# Nanobody variants against a transglycosylase SLT domain protein

The target was a transglycosylase SLT domain-containing protein from the Bacteroidota/Chlorobiota group.

Target sequence: MKKIIMLLYILAVTTQAGFCPNREKELIIVASEPIKPYQRLIYAVGMVESSLDTLAYNPVEKATGYFQVRPIRLKDFNDRTGKKYKLGDMYDYYKAEEVFLYYATLDLEKTAKAWNGSGYKTEKYWQKVKKYLQ

Starting nanobody: QVQLQESGGGLVQPGGSLRLSCAASGSLSSFFFTGWYRQAPGKQRELVAAILNYGRTDYADSVKGRFTISRDNAKNTVYLQMNSLKPEDTAVYYCTASRLGRDLSYWGQGTQVTVSS

Folding the sequences together gives this model.
Amino acid sequence: MKKIIMLLYILAVTTQAGFCPNREKELIIVASEPIKPYQRLIYAVGMVESSLDTLAYNPVEKATGYFQVRPIRLKDFNDRTGKKYKLGDMYDYYKAEEVFLYYATLDLEKTAKAWNGSGYKTEKYWQKVKKYLQ
Amino acid sequence: QVQLQESGGGLVQPGGSLRLSCAASGSLSSFFFTGWYRQAPGKQRELVAAILNYGRTDYADSVKGRFTISRDNAKNTVYLQMNSLKPEDTAVYYCTASRLGRDLSYWGQGTQVTVSS
Repeated sequence: MKKIIMLLYILAVTTQAGFCPNREKELIIVASEPIKPYQRLIYAVGMVESSLDTLAYNPVEKATGYFQVRPIRLKDFNDRTGKKYKLGDMYDYYKAEEVFLYYATLDLEKTAKAWNGSGYKTEKYWQKVKKYLQ
Repeated sequence: QVQLQESGGGLVQPGGSLRLSCAASGSLSSFFFTGWYRQAPGKQRELVAAILNYGRTDYADSVKGRFTISRDNAKNTVYLQMNSLKPEDTAVYYCTASRLGRDLSYWGQGTQVTVSS
């Protein structure tokens, strides 16, 4: 009885709760036209930044998680939003997604380039991301 | 589950104004995208205006400066103020709200806007 209820609860949580994009590849998600380009962009950026690894860490830049959030980006987000996220929170995909989407616009190229930000070669970055959008 | 109901459409002369309302049956604050699309006869549905995460707004070029999107979180209602209306703005206007992840998009049934002399 309790094991059966636990199994049904786990299935309901994993199918209804927000989840990592890696899990989305294992689940069929029907997305509407309004959000489909952002779902594709999130996948593409994740491929370029971390190979979809929510636990990725680059110790040289301290870039953390699925989106490889850097400390200066997180500080800017916290300053603008009043949030108090720490770098270690960027391993939580949903917190990292919140940071990424804060900077999103309706222009996907501008969104991707702005995520690369003060990077040295935003056009090369965009070309990498664009390969995964198609 | 959230249900969306549009209102405020109608017939208006060129240069006139209308305010569309989209009442939601639940909170809109957790949605990444809240916005308005329109579809004219024989045309594809197109984005008109959106409220993105943290209240950032954006507009199709064809309506910039004429249309304003807003949200009243206390009333769970999204508005589209349409000024300086043109015959080209004639369409069915649809309210939508979207999350990323398991929760998909929600759509209203649409409201007709007709701009004619």

The site ran from target S32–Y38 across the helix bearing E98, L101 and Y102 to the T105–L106 loop. Binder CDR1 and CDR3 lay mainly against the first stretch, and CDR2 against the helix and loop. Numbering is sequential along each chain rather than by an antibody scheme, and all mutations were in the binder. Structures and binding effects alike were computed, so they are plausible estimates and not measurements.

## The CDR loops across the site

Y54D+R56F was predicted to destabilize the complex relative to the start. Binder Y54 had rested against target F77, T81, E98 and Y102 and hydrogen-bonded to E98, while R56 bonded to the backbone of target Y102. The variant had no reliable pose, perhaps because aspartate put a negative charge near E98 and phenylalanine could not donate a side-chain hydrogen bond.

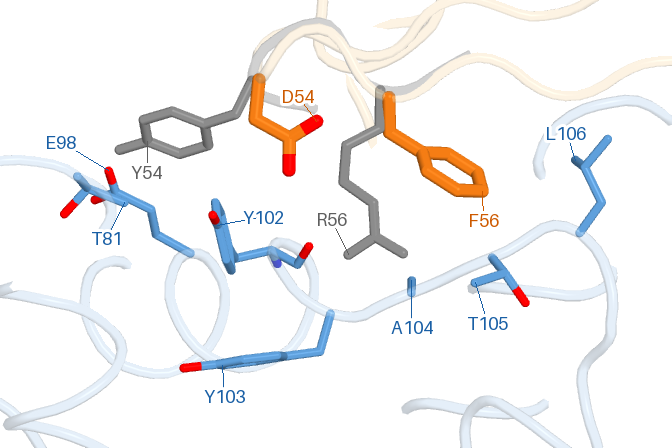
Y54D+R56F laid onto the earlier pose near target E98 and Y102, with old side chains gray, new ones orange and target residues blue. Dashes in these pictures mark polar contacts in a single prediction; the text counts only contacts that most of the models share.

F33L+G101R came out far ahead in the prediction and became the current lead. Binder G101 had only grazed target Q39, whereas arginine lay against target Y94 and formed a salt bridge with E97. Binder L33 touched target P34 more lightly than phenylalanine had. The pose shifted, adding hydrogen bonds from binder R56 and L100 to target L101 and Q39, respectively, and losing one to target S32. Arginine suited an aromatic ring beside an acid and plausibly contributed, though it was not tested alone.

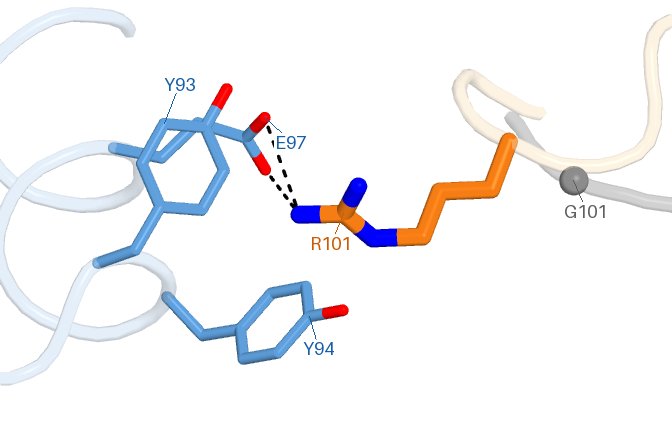
G101R near target Y93, Y94 and E97, with the old binder laid onto the new pose.

The predicted effect of L52D+R99Y was strongly negative. Binder L52 had packed against target T105, and R99 had only brushed target I35. The model could not place the variant with confidence. Replacing a packed leucine with a charge that needs water may have been costly.

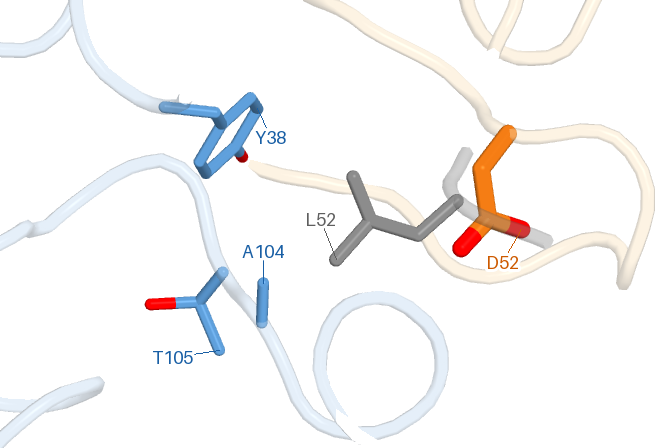
L52D with target Y38, A104 and T105.

G55D+Y59V was predicted to be beneficial and was carried forward. Binder position 55 had no steady target contact before or after, and position 59 stayed at the fringe of target L106. Elsewhere, binder L33 settled against target Y38 and S105 against target P34, but binder A50 left target L106 and D61 approached the like-charged target D107. These mixed changes did not clearly explain the gain.

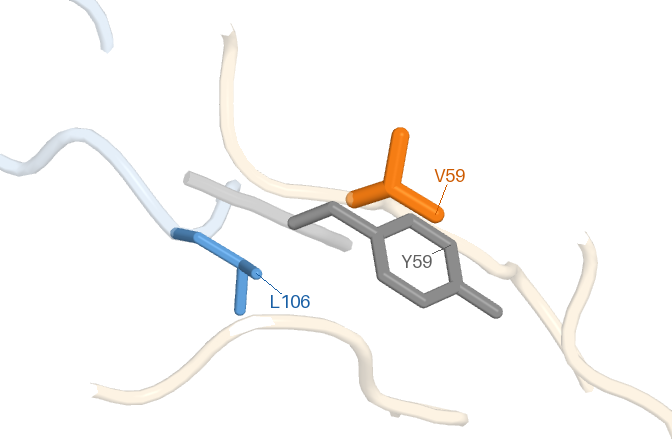
Y59V beside target L106.

N53L+D103G was more likely to bind, by the model, and became the current lead. Binder N53 had skimmed target E98, L101 and Y102, while leucine packed against L101, a good nonpolar match. Binder D103 gave up a salt bridge with target K36, leaving a glycine that just reached target E33. The pose moved, and binder R56 lost its bond to the target L101 backbone. New packing or added loop flexibility may have outweighed the lost polar contacts.

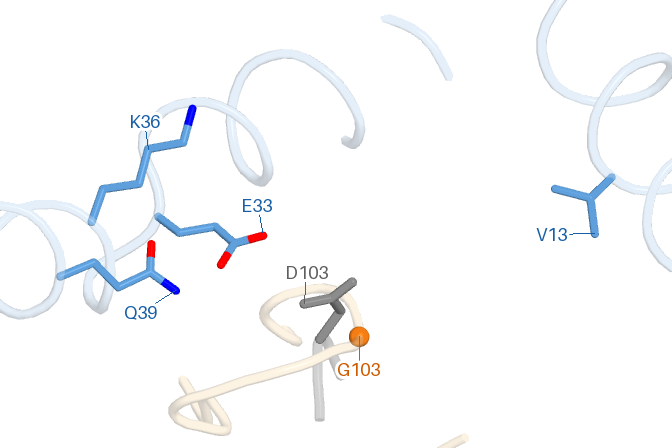
D103G with target V13, E33, K36 and Q39.

## Contacts around target P34 and L106

F32L+D58E fell far behind the current lead in the prediction. Binder F32 had touched target I35, Y38 and L101, and the smaller leucine missed Y38. Glutamate at 58 kept the packing on target T105 and L106 but not aspartate's hydrogen bond to the L106 backbone. In the altered pose, binder L52 also left target T105. Both mutations looked conservative, yet ring size and side-chain length may have mattered here.

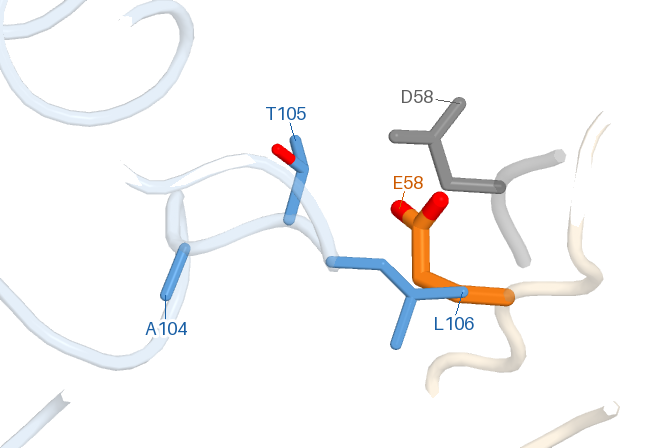
D58E beside target A104, T105 and L106.

L33F+R101G, a double reversion, was predicted to be strongly deleterious. Binder F33 added target Y38 to its contact with P34, but glycine lost both the packing on target Y94 and the salt bridge to E97. The pose shifted, also breaking a salt bridge between binder D61 and target K110. This supported the L33/R101 pair without separating its members.

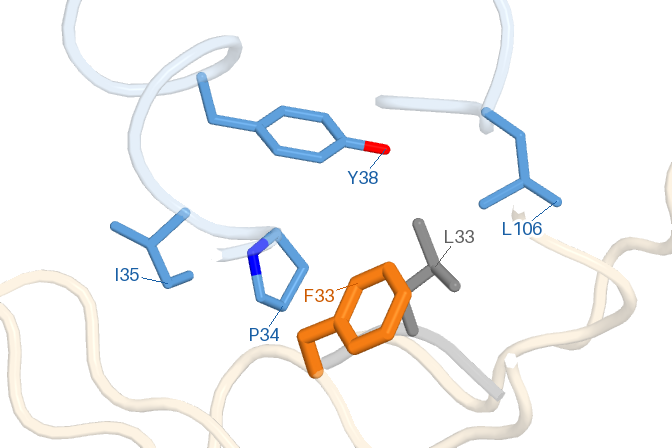
L33F among target P34, I35, Y38 and L106.

D58M+S105N was predicted to destabilize the complex greatly. Methionine still lay against target T105 and L106 but lost the backbone hydrogen bond. Binder N105 packed on target P34, which serine had only grazed. The binder moved, gaining contacts with target K83, I35 and Q39 while L52 lost target T105. Extra packing apparently could not replace the arrangement around binder D58.

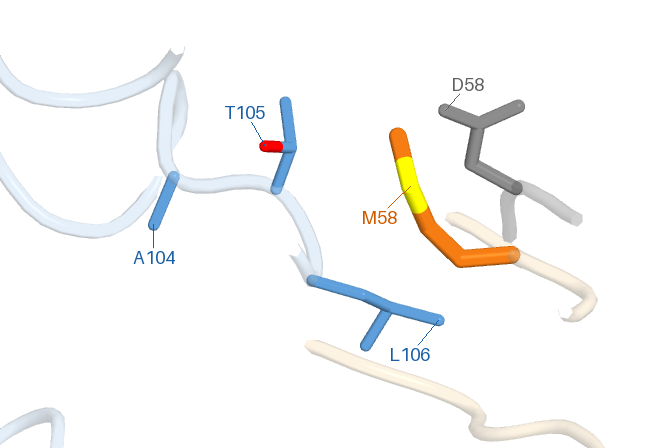
D58M against target A104, T105 and L106.

With D58E+S105K, binding was much less likely, by the model. No dependable pose emerged. The longer glutamate may again have missed the target L106 backbone, and lysine put a long, charged chain where serine had lightly touched target E33 and P34. The nearby acid evidently offered no rescue.

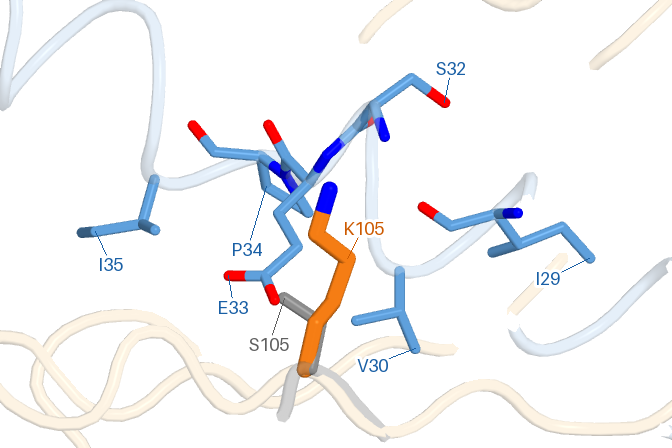
S105K laid onto the earlier pose near target S32, E33, P34 and I35.

## CDR2 against target Y102 and T105

L52H+Y54L came out far behind in the prediction, with its placement uncertain. Histidine brought a polar ring to the spot where leucine had met target T105. Leucine at 54 stayed nonpolar but lacked both the ring that had lain against target F77, T81 and Y102 and the hydroxyl available to E98. Either change could have been responsible.

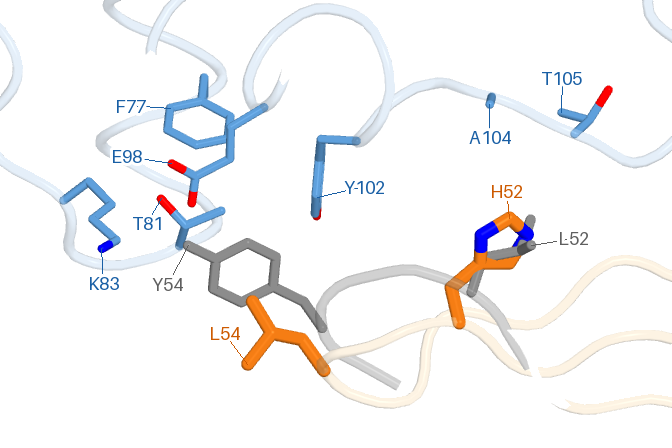
L52H+Y54L laid onto the earlier pose near target F77, T81, E98, Y102 and T105.

For R56H+G103T, the predicted effect was sharply negative. Binder R56 had packed on target Y102 and bonded to the backbones of Y102 and A104, and histidine kept only the Y102 bond. Threonine at 103 added just a glancing touch on target I35. The shifted pose gained some packing but separated binder L47, L53 and Y54 from target L106, L101 and F77, respectively. Arginine's reach and multiple donors probably fitted this backbone better.

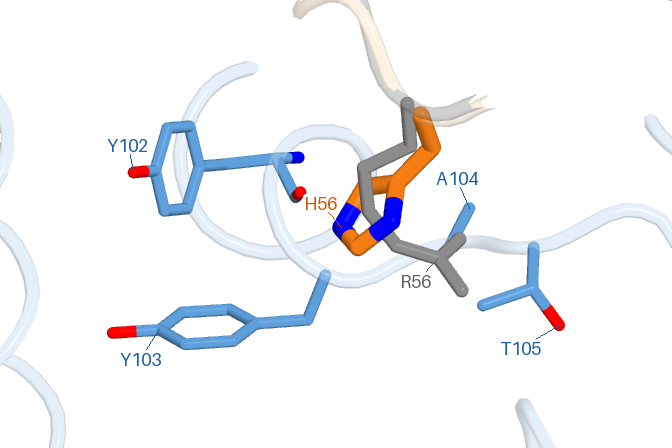
R56H near target Y102, Y103, A104 and T105, with the old binder laid onto the new pose.

L52D+R56L was predicted to be highly deleterious, and the model found no convincing pose. The pair placed a charge at the packing contact with target T105 and removed the donors facing the Y102 and A104 backbones, plausibly a mismatch at both positions.

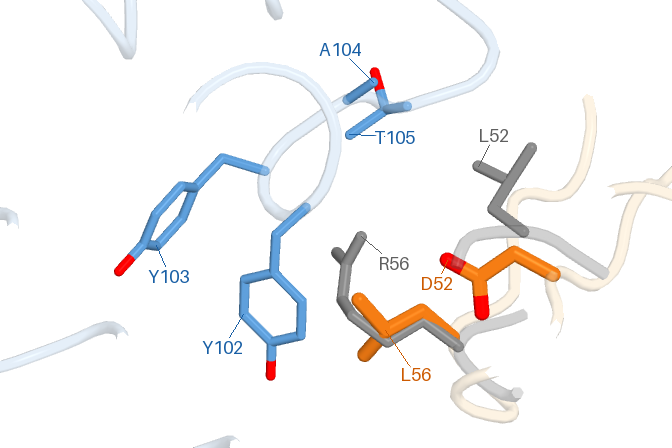
L52D+R56L laid onto the earlier pose near target Y102, Y103, A104 and T105.

## The P34 face and the L106 loop

L33D+D58V ranked far behind the current lead in the prediction and had no trustworthy pose. Aspartate replaced a leucine packed on the nonpolar ring of target P34, while valine's side chain could not hydrogen-bond to the target L106 backbone.

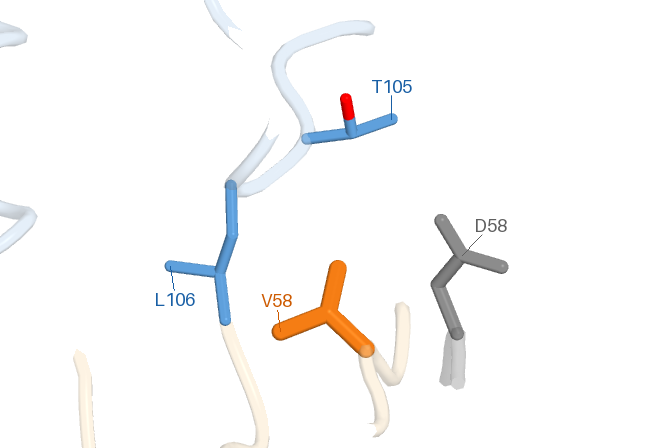
D58V beside target T105 and L106.

L33F+S105K was much less likely to bind, by the model, which could not settle on a pose. Both mutations enlarged binder side chains near target P34, so crowding was one possible cause. Binder R101 was retained but did not suffice.

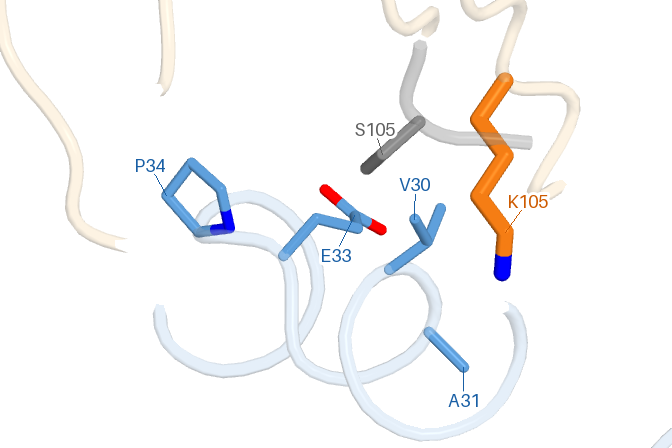
S105K near target V30, A31, E33 and P34.

L100Y+S105Y was predicted to destabilize the complex severely, leaving its geometry unresolved. Binder L100 had fitted among target I35, E97 and L101, with its backbone bonded to Q39, while S105 had skirted target E33 and P34. Two tyrosines may have been too bulky for these spaces.

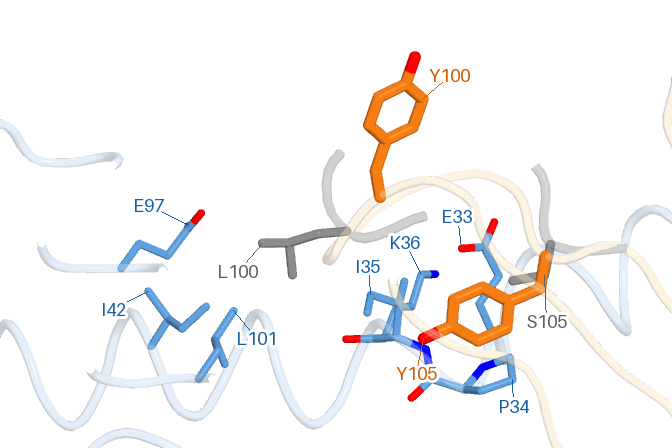
L100Y+S105Y laid onto the earlier pose near target E33, P34, I35, E97 and L101.

## What the target wants from a binder

The best design combined F33L+G101R, G55D+Y59V and N53L+D103G. It came out far ahead of the start in the prediction, with a confidently modelled interface.

Final nanobody: QVQLQESGGGLVQPGGSLRLSCAASGSLSSFFLTGWYRQAPGKQRELVAAILLYDRTDVADSVKGRFTISRDNAKNTVYLQMNSLKPEDTAVYYCTASRLRRGLSYWGQGTQVTVSS

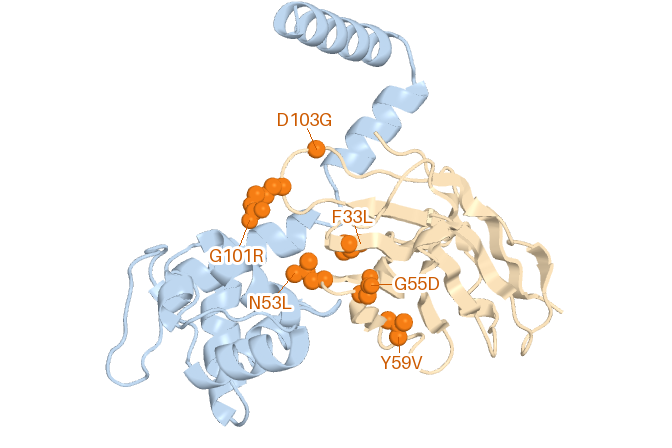
The final complex, with the target pale blue, the binder pale orange and side chains that differ from the start as orange spheres.

Because mutations came in pairs, the preferences at single positions remained inferences. The predictions favored nonpolar cover for target I35, Y38 and L101, supplied by binder F32, L53 and L100. Binder L33, Y37, T96 and W107 surrounded target P34, while binder L47 and L52 met target L106 and T105.

They also favored polar side chains of a particular reach: tyrosine at binder 54 for target E98 and the nearby aromatics, arginine at 56 for the target Y102 and A104 backbones, aspartate at 58 for the target L106 backbone, and arginine at 101 for target Y94 and E97.

The changes to avoid, on these predictions, were acidic or polar replacements for binder L33 and L52, a smaller residue at 32, extra bulk at 100 or 105, and substitutions at 54, 56 or 58, even chemically similar ones.